# Reading the interface between a minibinder and a Clostridium Imm11 protein

The starting design is a 63-residue, three-helix minibinder set against an Imm11 family protein from Clostridium.

Target sequence: MKVWELDSDANNYDNVTLSNESDWDKLMAYGFHGKSIKDTWMPFCVEEIESIRKGDNPGFFGSSPVFSRKAVKVLKKYLDNNTEILPLMYRKKNHFSKEEYFVINVINLIDCIDYERAEVKRFKNSDEILRFIKYAFKSEVIKNEHIFKIPELKGRVFVSEEFRQRVMDKDLKGFKFELVWDSQLK

Starting design: MEITKEELVEKIERNREALEKKKYNKIYKIYLNMAKEGTAEVLNDVIKFLESRDIKIDLEFDE

The two are predicted to dock like this:
Amino acid sequence: MKVWELDSDANNYDNVTLSNESDWDKLMAYGFHGKSIKDTWMPFCVEEIESIRKGDNPGFFGSSPVFSRKAVKVLKKYLDNNTEILPLMYRKKNHFSKEEYFVINVINLIDCIDYERAEVKRFKNSDEILRFIKYAFKSEVIKNEHIFKIPELKGRVFVSEEFRQRVMDKDLKGFKFELVWDSQLK
Amino acid sequence: MEITKEELVEKIERNREALEKKKYNKIYKIYLNMAKEGTAEVLNDVIKFLESRDIKIDLEFDE
Repeated sequence: MKVWELDSDANNYDNVTLSNESDWDKLMAYGFHGKSIKDTWMPFCVEEIESIRKGDNPGFFGSSPVFSRKAVKVLKKYLDNNTEILPLMYRKKNHFSKEEYFVINVINLIDCIDYERAEVKRFKNSDEILRFIKYAFKSEVIKNEHIFKIPELKGRVFVSEEFRQRVMDKDLKGFKFELVWDSQLK
Repeated sequence: MEITKEELVEKIERNREALEKKKYNKIYKIYLNMAKEGTAEVLNDVIKFLESRDIKIDLEFDE
């Protein structure tokens, strides 16, 4: 069993940003740390920062991925019930669309770290986790999970090998995956 | 050597020039201001933002 960290290939594909600088405080106030926010969500106006290559997972901010309409359709069976698919108001020239890009708010927060095998780094004089030196997961807890967050690092998104293979098989662009754990390795 | 939140903010700030070359100055400034007042959760969001752009912060104490 493999667990991958989901990331954007933000250096090689177009990023998006808020069209209105004043909206950043409102966006960040949501947190995107495992809680449902769809009932209060407001579609923010966004536009591309650069014109490198159009991708299906453009860089935006740190705590939640952004998927294209194509990626949402392709990955829908994994996203349903585990995420909130929150529309953005995408602007290109004089055209606006709520159907091009979506913030993927992962609400599937799973307590699944195997602390007998995991190694963490904490802040000095704090119990707060800075990062994992070594991830280890409870296989029985996550064996049927495809996209989730962990309470220890609520800004990071983890996916199954099946999810990763689906992205590759459907030729979705702009995704990066870092292998963080393999249950067959010691 | 472990680091404090304040030391991490200083390390993040040192990477400003790399972000300026990539036109991320507005987002970076917002994150830096949040990080100065922020929890470990906010600091981790900033680290994730940087990592997505191949900017890795050395999380060990520097001399």

All structures and changes in binding described here come from computation, not experiment.

The binder's N-terminal segment pairs its backbone with target Lys124, while binder Lys5, Leu8, Ala40 and Leu43 gather around target Phe123. Helix 2 lays Ile27, Ile30, Tyr31 and Met34 across target Trp24, Met28 and Phe61. Helix 3 also meets a polar surface that includes target Glu5, Asp7, His33 and Arg156.

Each variant is made from, and compared with, the best design so far, called the reference. Residues belong to the binder unless marked as the target's.

## 1. Y24V+E51K

Loop residue Tyr24 hydrogen-bonds to target Asn15 and rests on target Ile49. In helix 3, Glu51 forms a salt bridge with target Arg156 but lies near the acidic target Glu5. The prediction is essentially unchanged, and the reference stays.

Lys51 pairs with target Glu5 and Glu178 but now faces a like charge in target Arg156, while Val24 only grazes the surface. The gains and losses may cancel.

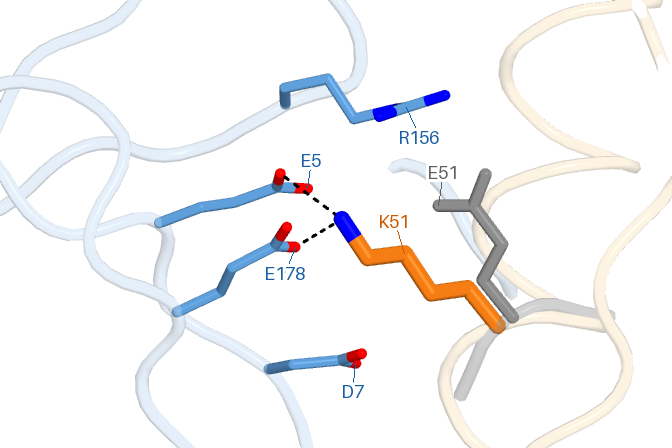
E51K near target Glu5, Arg156 and Glu178, with the old side chain in gray, the new one in orange and target residues in blue. Here and below, any dashes link polar atoms that lie close in one sampled model; the text counts only contacts that most of the models share.

## 2. L8D+M34V

Leu8 in helix 1 lies against target Phe123, and Met34 in helix 2 against target Met28. The modelled interface deteriorates sharply, and the pair is dropped.

No reliable binding pose emerges. Burying aspartate beside an aromatic ring is plausibly costly, but valine, shorter than methionine and less suited to helices, could contribute.

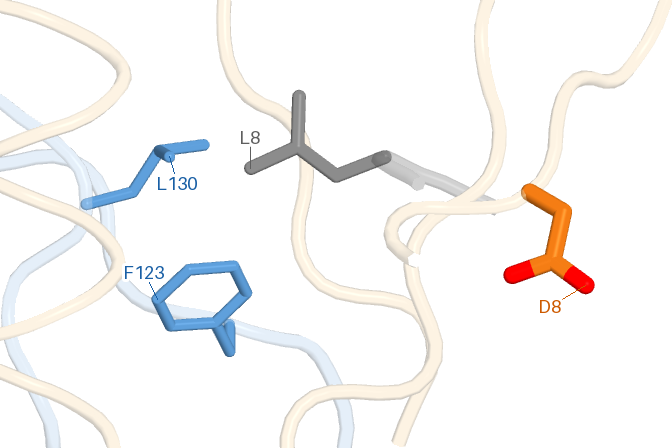
L8D beside target Phe123 and Leu130, with the variant laid onto the reference pose.

## 3. M1P+L43V

The terminal Met1 brushes target Lys121, and Leu43 in helix 3 contacts target Phe123. This variant comes out level and is not kept.

Pro1 has no lasting contact, and Val43 scarcely reaches the ring. A smaller hydrophobic residue seems tolerable here, perhaps because its neighbours still cover target Phe123.

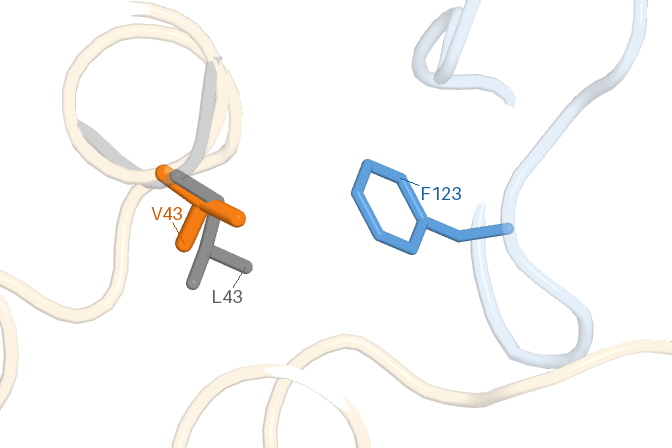
L43V beside target Phe123.

## 4. E51R+R53K

Glu51 sits between target Glu5 and Arg156. Arg53, at the end of helix 3, touches target Ala10 and hydrogen-bonds to target Asn11 and Asn15. The pair is predicted to destabilize the complex and is discarded.

Arg51 makes the salt bridges that Lys51 made, while Lys53 keeps only glancing contacts. The bulkier arginine may sit poorly beside target Arg156, but the two mutations cannot be separated.

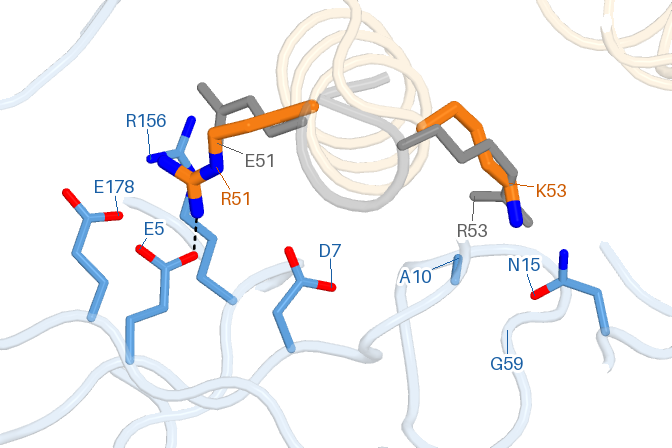
E51R+R53K among target Glu5, Ala10, Asn15, Arg156 and Glu178.

## 5. L43F+I47K

Both positions lie in helix 3, where Leu43 meets target Phe123 and Ile47 lightly touches target Leu130 and Arg156. The variant comes out far behind in the prediction, so the reference stands.

The binder cannot be placed with confidence. Phenylalanine may crowd target Phe123, and lysine may be unwelcome between a hydrophobic side chain and a positive one.

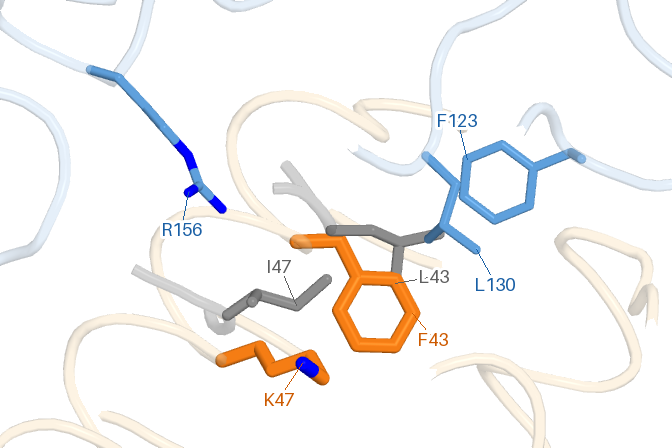
L43F+I47K with target Phe123, Leu130 and Arg156.

## 6. I27F+S52P

Ile27 in helix 2 leans on target Trp24, and Ser52 in helix 3 hydrogen-bonds to target Asp7. Together the mutations are expected to hurt, and neither is kept.

Phe27 reaches further, adding target Thr17 and Ile49, but Tyr31 loses contact with target Met28. Pro52 touches target Asp7 without the hydrogen bond. Proline also lacks a backbone NH and may distort the helix end.

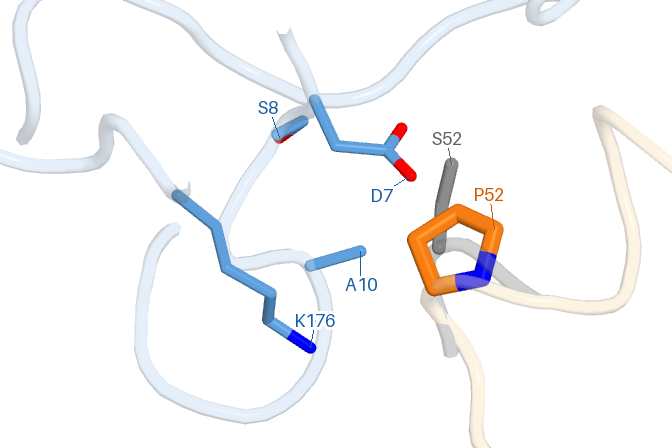
S52P near target Asp7, Ser8, Ala10 and Lys176.

## 7. Y24H+N25D

Tyr24 contacts target Asn15 and Ile49, whereas Asn25, at the start of helix 2, has no regular partner on the target. The modelled interface holds about steady, leaving the reference in place.

His24 retains only the packing against target Asn15, and Asp25 stays out of contact. As in variant 1, tyrosine appears dispensable at position 24.

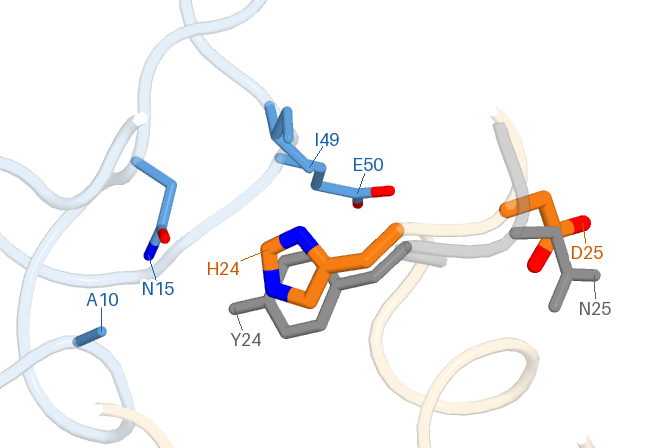
Y24H+N25D with target Ala10, Asn15, Ile49 and Glu50.

## 8. N44Q+F61E

Asn44 in helix 3 only skims target Ile129, Leu130, Leu153 and Arg156. The binder's Phe61, in its C-terminal tail, makes no persistent contact. The modelled interface improves, and this variant becomes the reference.

Gln44, one methylene longer, hydrogen-bonds to the backbone of target Ile129 and Glu152 and rests against target Leu153. Glu61 forms a salt bridge with target Lys124. Either the added reach or the new charge pair could explain the gain.

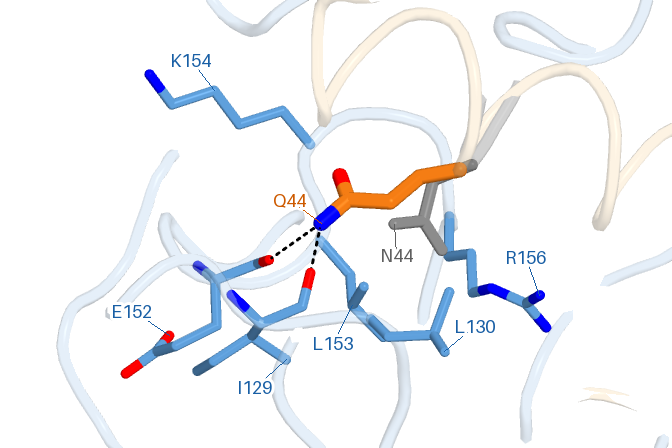
N44Q among target Ile129, Leu130, Glu152 and Leu153.

## 9. I30V+Y31F

In helix 2, Ile30 touches target Trp24. Tyr31 lies against target Met28 and Phe61 and hydrogen-bonds to the latter's backbone. By the score the variant is about equal to the reference, which is retained.

Both new residues preserve the packing, although Phe31 cannot make the hydrogen bond. The ring probably matters more than its hydroxyl.

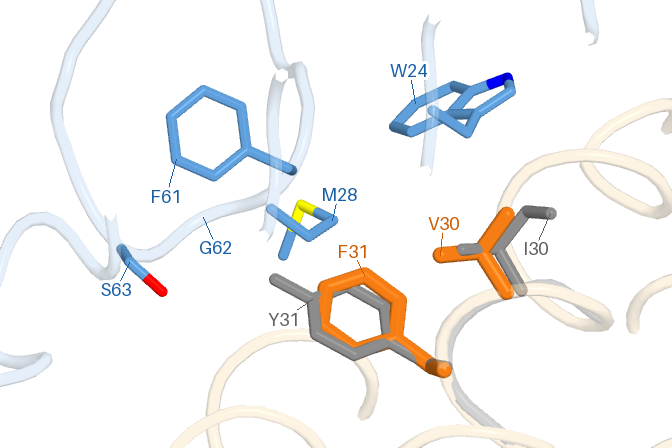
I30V+Y31F against target Trp24, Met28 and Phe61.

## 10. Y28F+Q44N

Tyr28 in helix 2 has no stable target contact, while Gln44 bonds to the backbone of target Ile129 and Glu152. The prediction hardly moves, and the reference keeps Tyr28 and Gln44.

Phe28 remains out of contact. Asn44 loses both hydrogen bonds but still touches target Leu153. Those bonds therefore seem inessential, suggesting that Glu61 contributed in variant 8, though Y28F clouds the comparison.

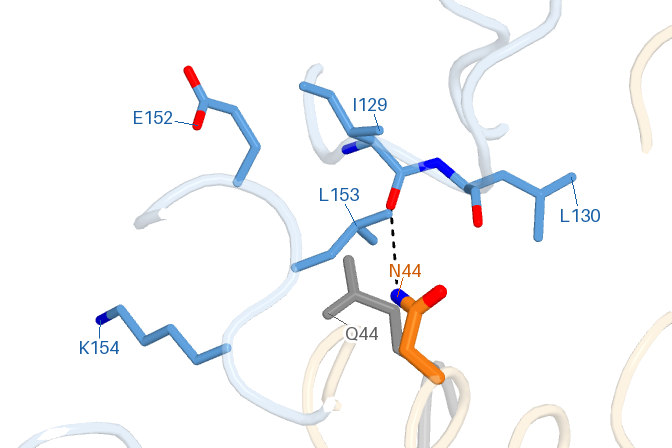
Q44N with target Ile129, Glu152 and Leu153.

## 11. L43F+K48R

Leu43 adjoins target Phe123. Further along helix 3, Lys48 forms salt bridges with target Glu5 and Asp7, bonds to the backbone of target Leu6 and touches target Arg156. The variant is inferior by the score and is set aside.

Both replacements keep the same partners, so the contacts do not explain the loss. Extra bulk is a possible cause, consistent with the earlier setback involving Phe43.

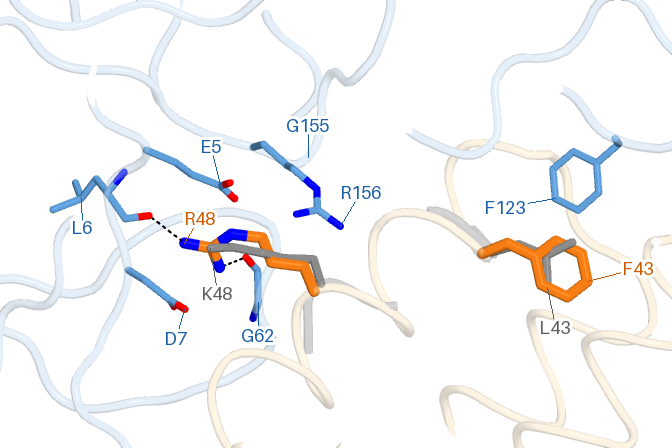
L43F+K48R near target Glu5, Leu6, Asp7, Phe123 and Arg156.

## 12. Y31Q+L43V

Tyr31 covers target Met28 and Phe61, and Leu43 sits against target Phe123. This combination comes out behind in the prediction and is not carried forward.

Gln31 keeps the hydrogen bond to the backbone of target Phe61 but loses the packing, and Val43 falls out of contact. Since Val43 was tolerated in variant 3, albeit in another background, the missing ring is the likelier cause.

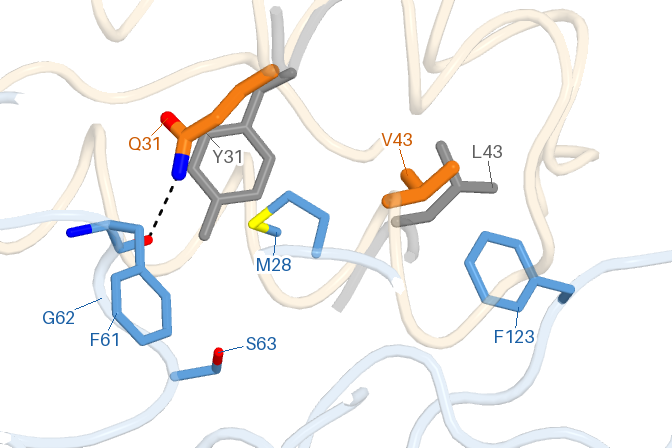
Y31Q+L43V with target Met28, Phe61 and Phe123.

## 13. E2R+R53Q

Glu2, in the N-terminal loop, rests on target Lys124. Arg53 touches target Ala10 and makes hydrogen bonds with target Asn11, Asn15 and Phe60. The pair is predicted to stabilize the complex, giving a new reference.

Arg2 hydrogen-bonds to the backbone of target Arg122, Phe123 and Ser126, while Gln53 merely brushes target Ala10. Arginine's several donors suit a run of backbone carbonyls, making Arg2 the plausible source of the gain, although it is not tested alone.

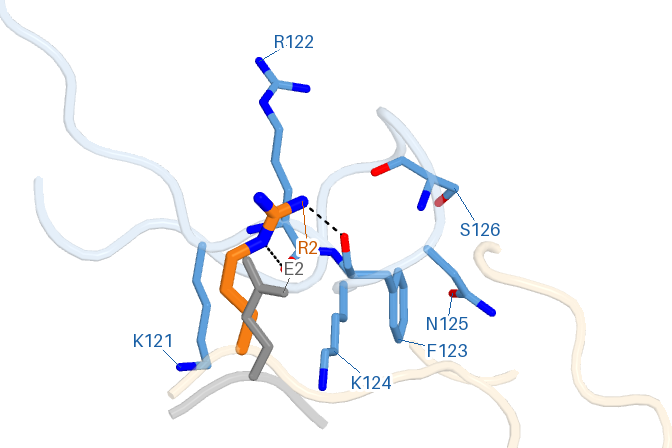
E2R beside the target segment from Lys121 to Ser126.

## 14. E6Y+A40K

Glu6 in helix 1 hydrogen-bonds to target Asn125, and Ala40 in helix 3 nestles against target Phe123 and Glu128. These mutations are expected to hurt badly, and the reference stays.

Tyr6 loses its hold on the target. Lys40 gains a salt bridge with target Glu128, but Lys5 loses both its own bridge to that residue and its contact with target Phe123. The long newcomer may displace a useful neighbour.

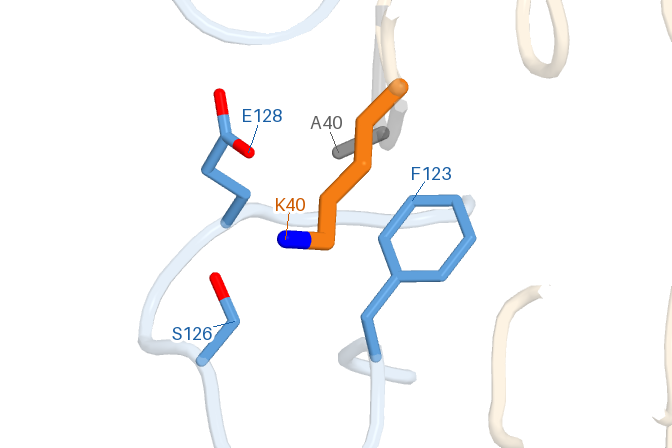
A40K with target Phe123, Ser126 and Glu128.

## 15. E17I+E20Q

Neither Glu17 nor Glu20, both in helix 1, consistently touches the target. The variant is far inferior by the score and is dropped.

The new residues also stay clear of the target, and the contacts offer no explanation. Removing two negative charges might affect the binder's own fold or its overall electrostatics.

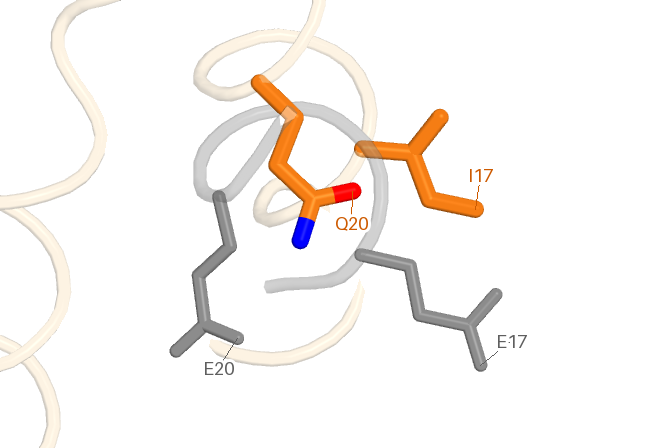
E17I+E20Q, with the old binder laid onto the new pose and no target residue close enough to draw.

## 16. E13V+A40K

Glu13 in helix 1 lacks a steady target partner, while Ala40 fits against target Phe123 and Glu128. The modelled interface deteriorates greatly, so neither mutation is kept.

Lys40 touches target Glu128 without a salt bridge and no longer contacts target Phe123. Crowding is again plausible. Val13 makes no contact, but variant 15 warns against assuming that such a change is harmless.

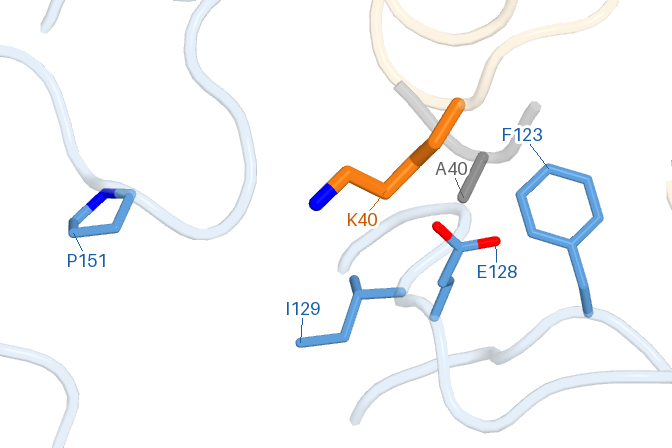
A40K near target Phe123, Glu128, Ile129 and Pro151.

## 17. A40K+Q53R

Ala40 contacts target Phe123 and Glu128, and Gln53 just reaches target Ala10. In the prediction this variant falls far behind, and the reference is unchanged.

Arg53 recovers its contacts with target Ala10, Asn11 and Asn15, while Lys40 again leaves target Phe123. Large losses with three different partner mutations point to Lys40 as the likely common cause.

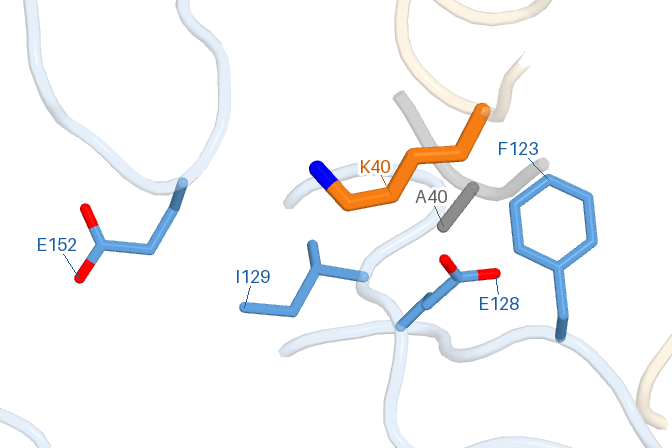
A40K beside target Phe123, Glu128, Ile129 and Glu152.

## The final design

The best design is variant 13, which carries E2R+N44Q+R53Q+F61E relative to the start. It comes out far ahead of the starting design in the prediction, and its interface is modelled with confidence.

Final sequence: MRITKEELVEKIERNREALEKKKYNKIYKIYLNMAKEGTAEVLQDVIKFLESQDIKIDLEEDE

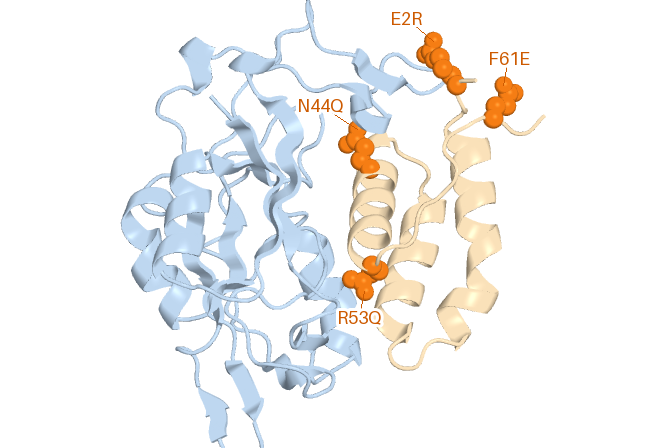
The whole final complex, with the target in pale blue, the binder in pale orange and side chains that differ from the start as orange spheres.

## What this target wants from a binder

The predictions favor covering two hydrophobic patches. Around target Phe123, they favor a nonpolar Leu8, a small Ala40 and an aliphatic residue at 43, with Lys5 pairing with target Glu128. Across target Trp24, Met28 and Phe61, they favor keeping Ile27 and Met34, with isoleucine or valine at 30 and an aromatic ring at 31.

Polar contacts surround these patches. The predicted gains come with arginine at 2, which reaches the target backbone, and glutamate at 61, which pairs with target Lys124. They arrive alongside glutamines at 53 and 44, respectively, so individual credit remains uncertain. The best design also retains salt bridges from Glu41, Lys48 and Glu51 to target Lys154, Asp7 and Arg156. Position 24 appears permissive.

Because the mutations come in pairs, the warnings are inferences too. The predictions argue against charge at 8 or 47, lysine at 40, phenylalanine at 43, proline at 52 and loss of the ring at 31. They also favor keeping the glutamates of helix 1, even those with no steady target contact.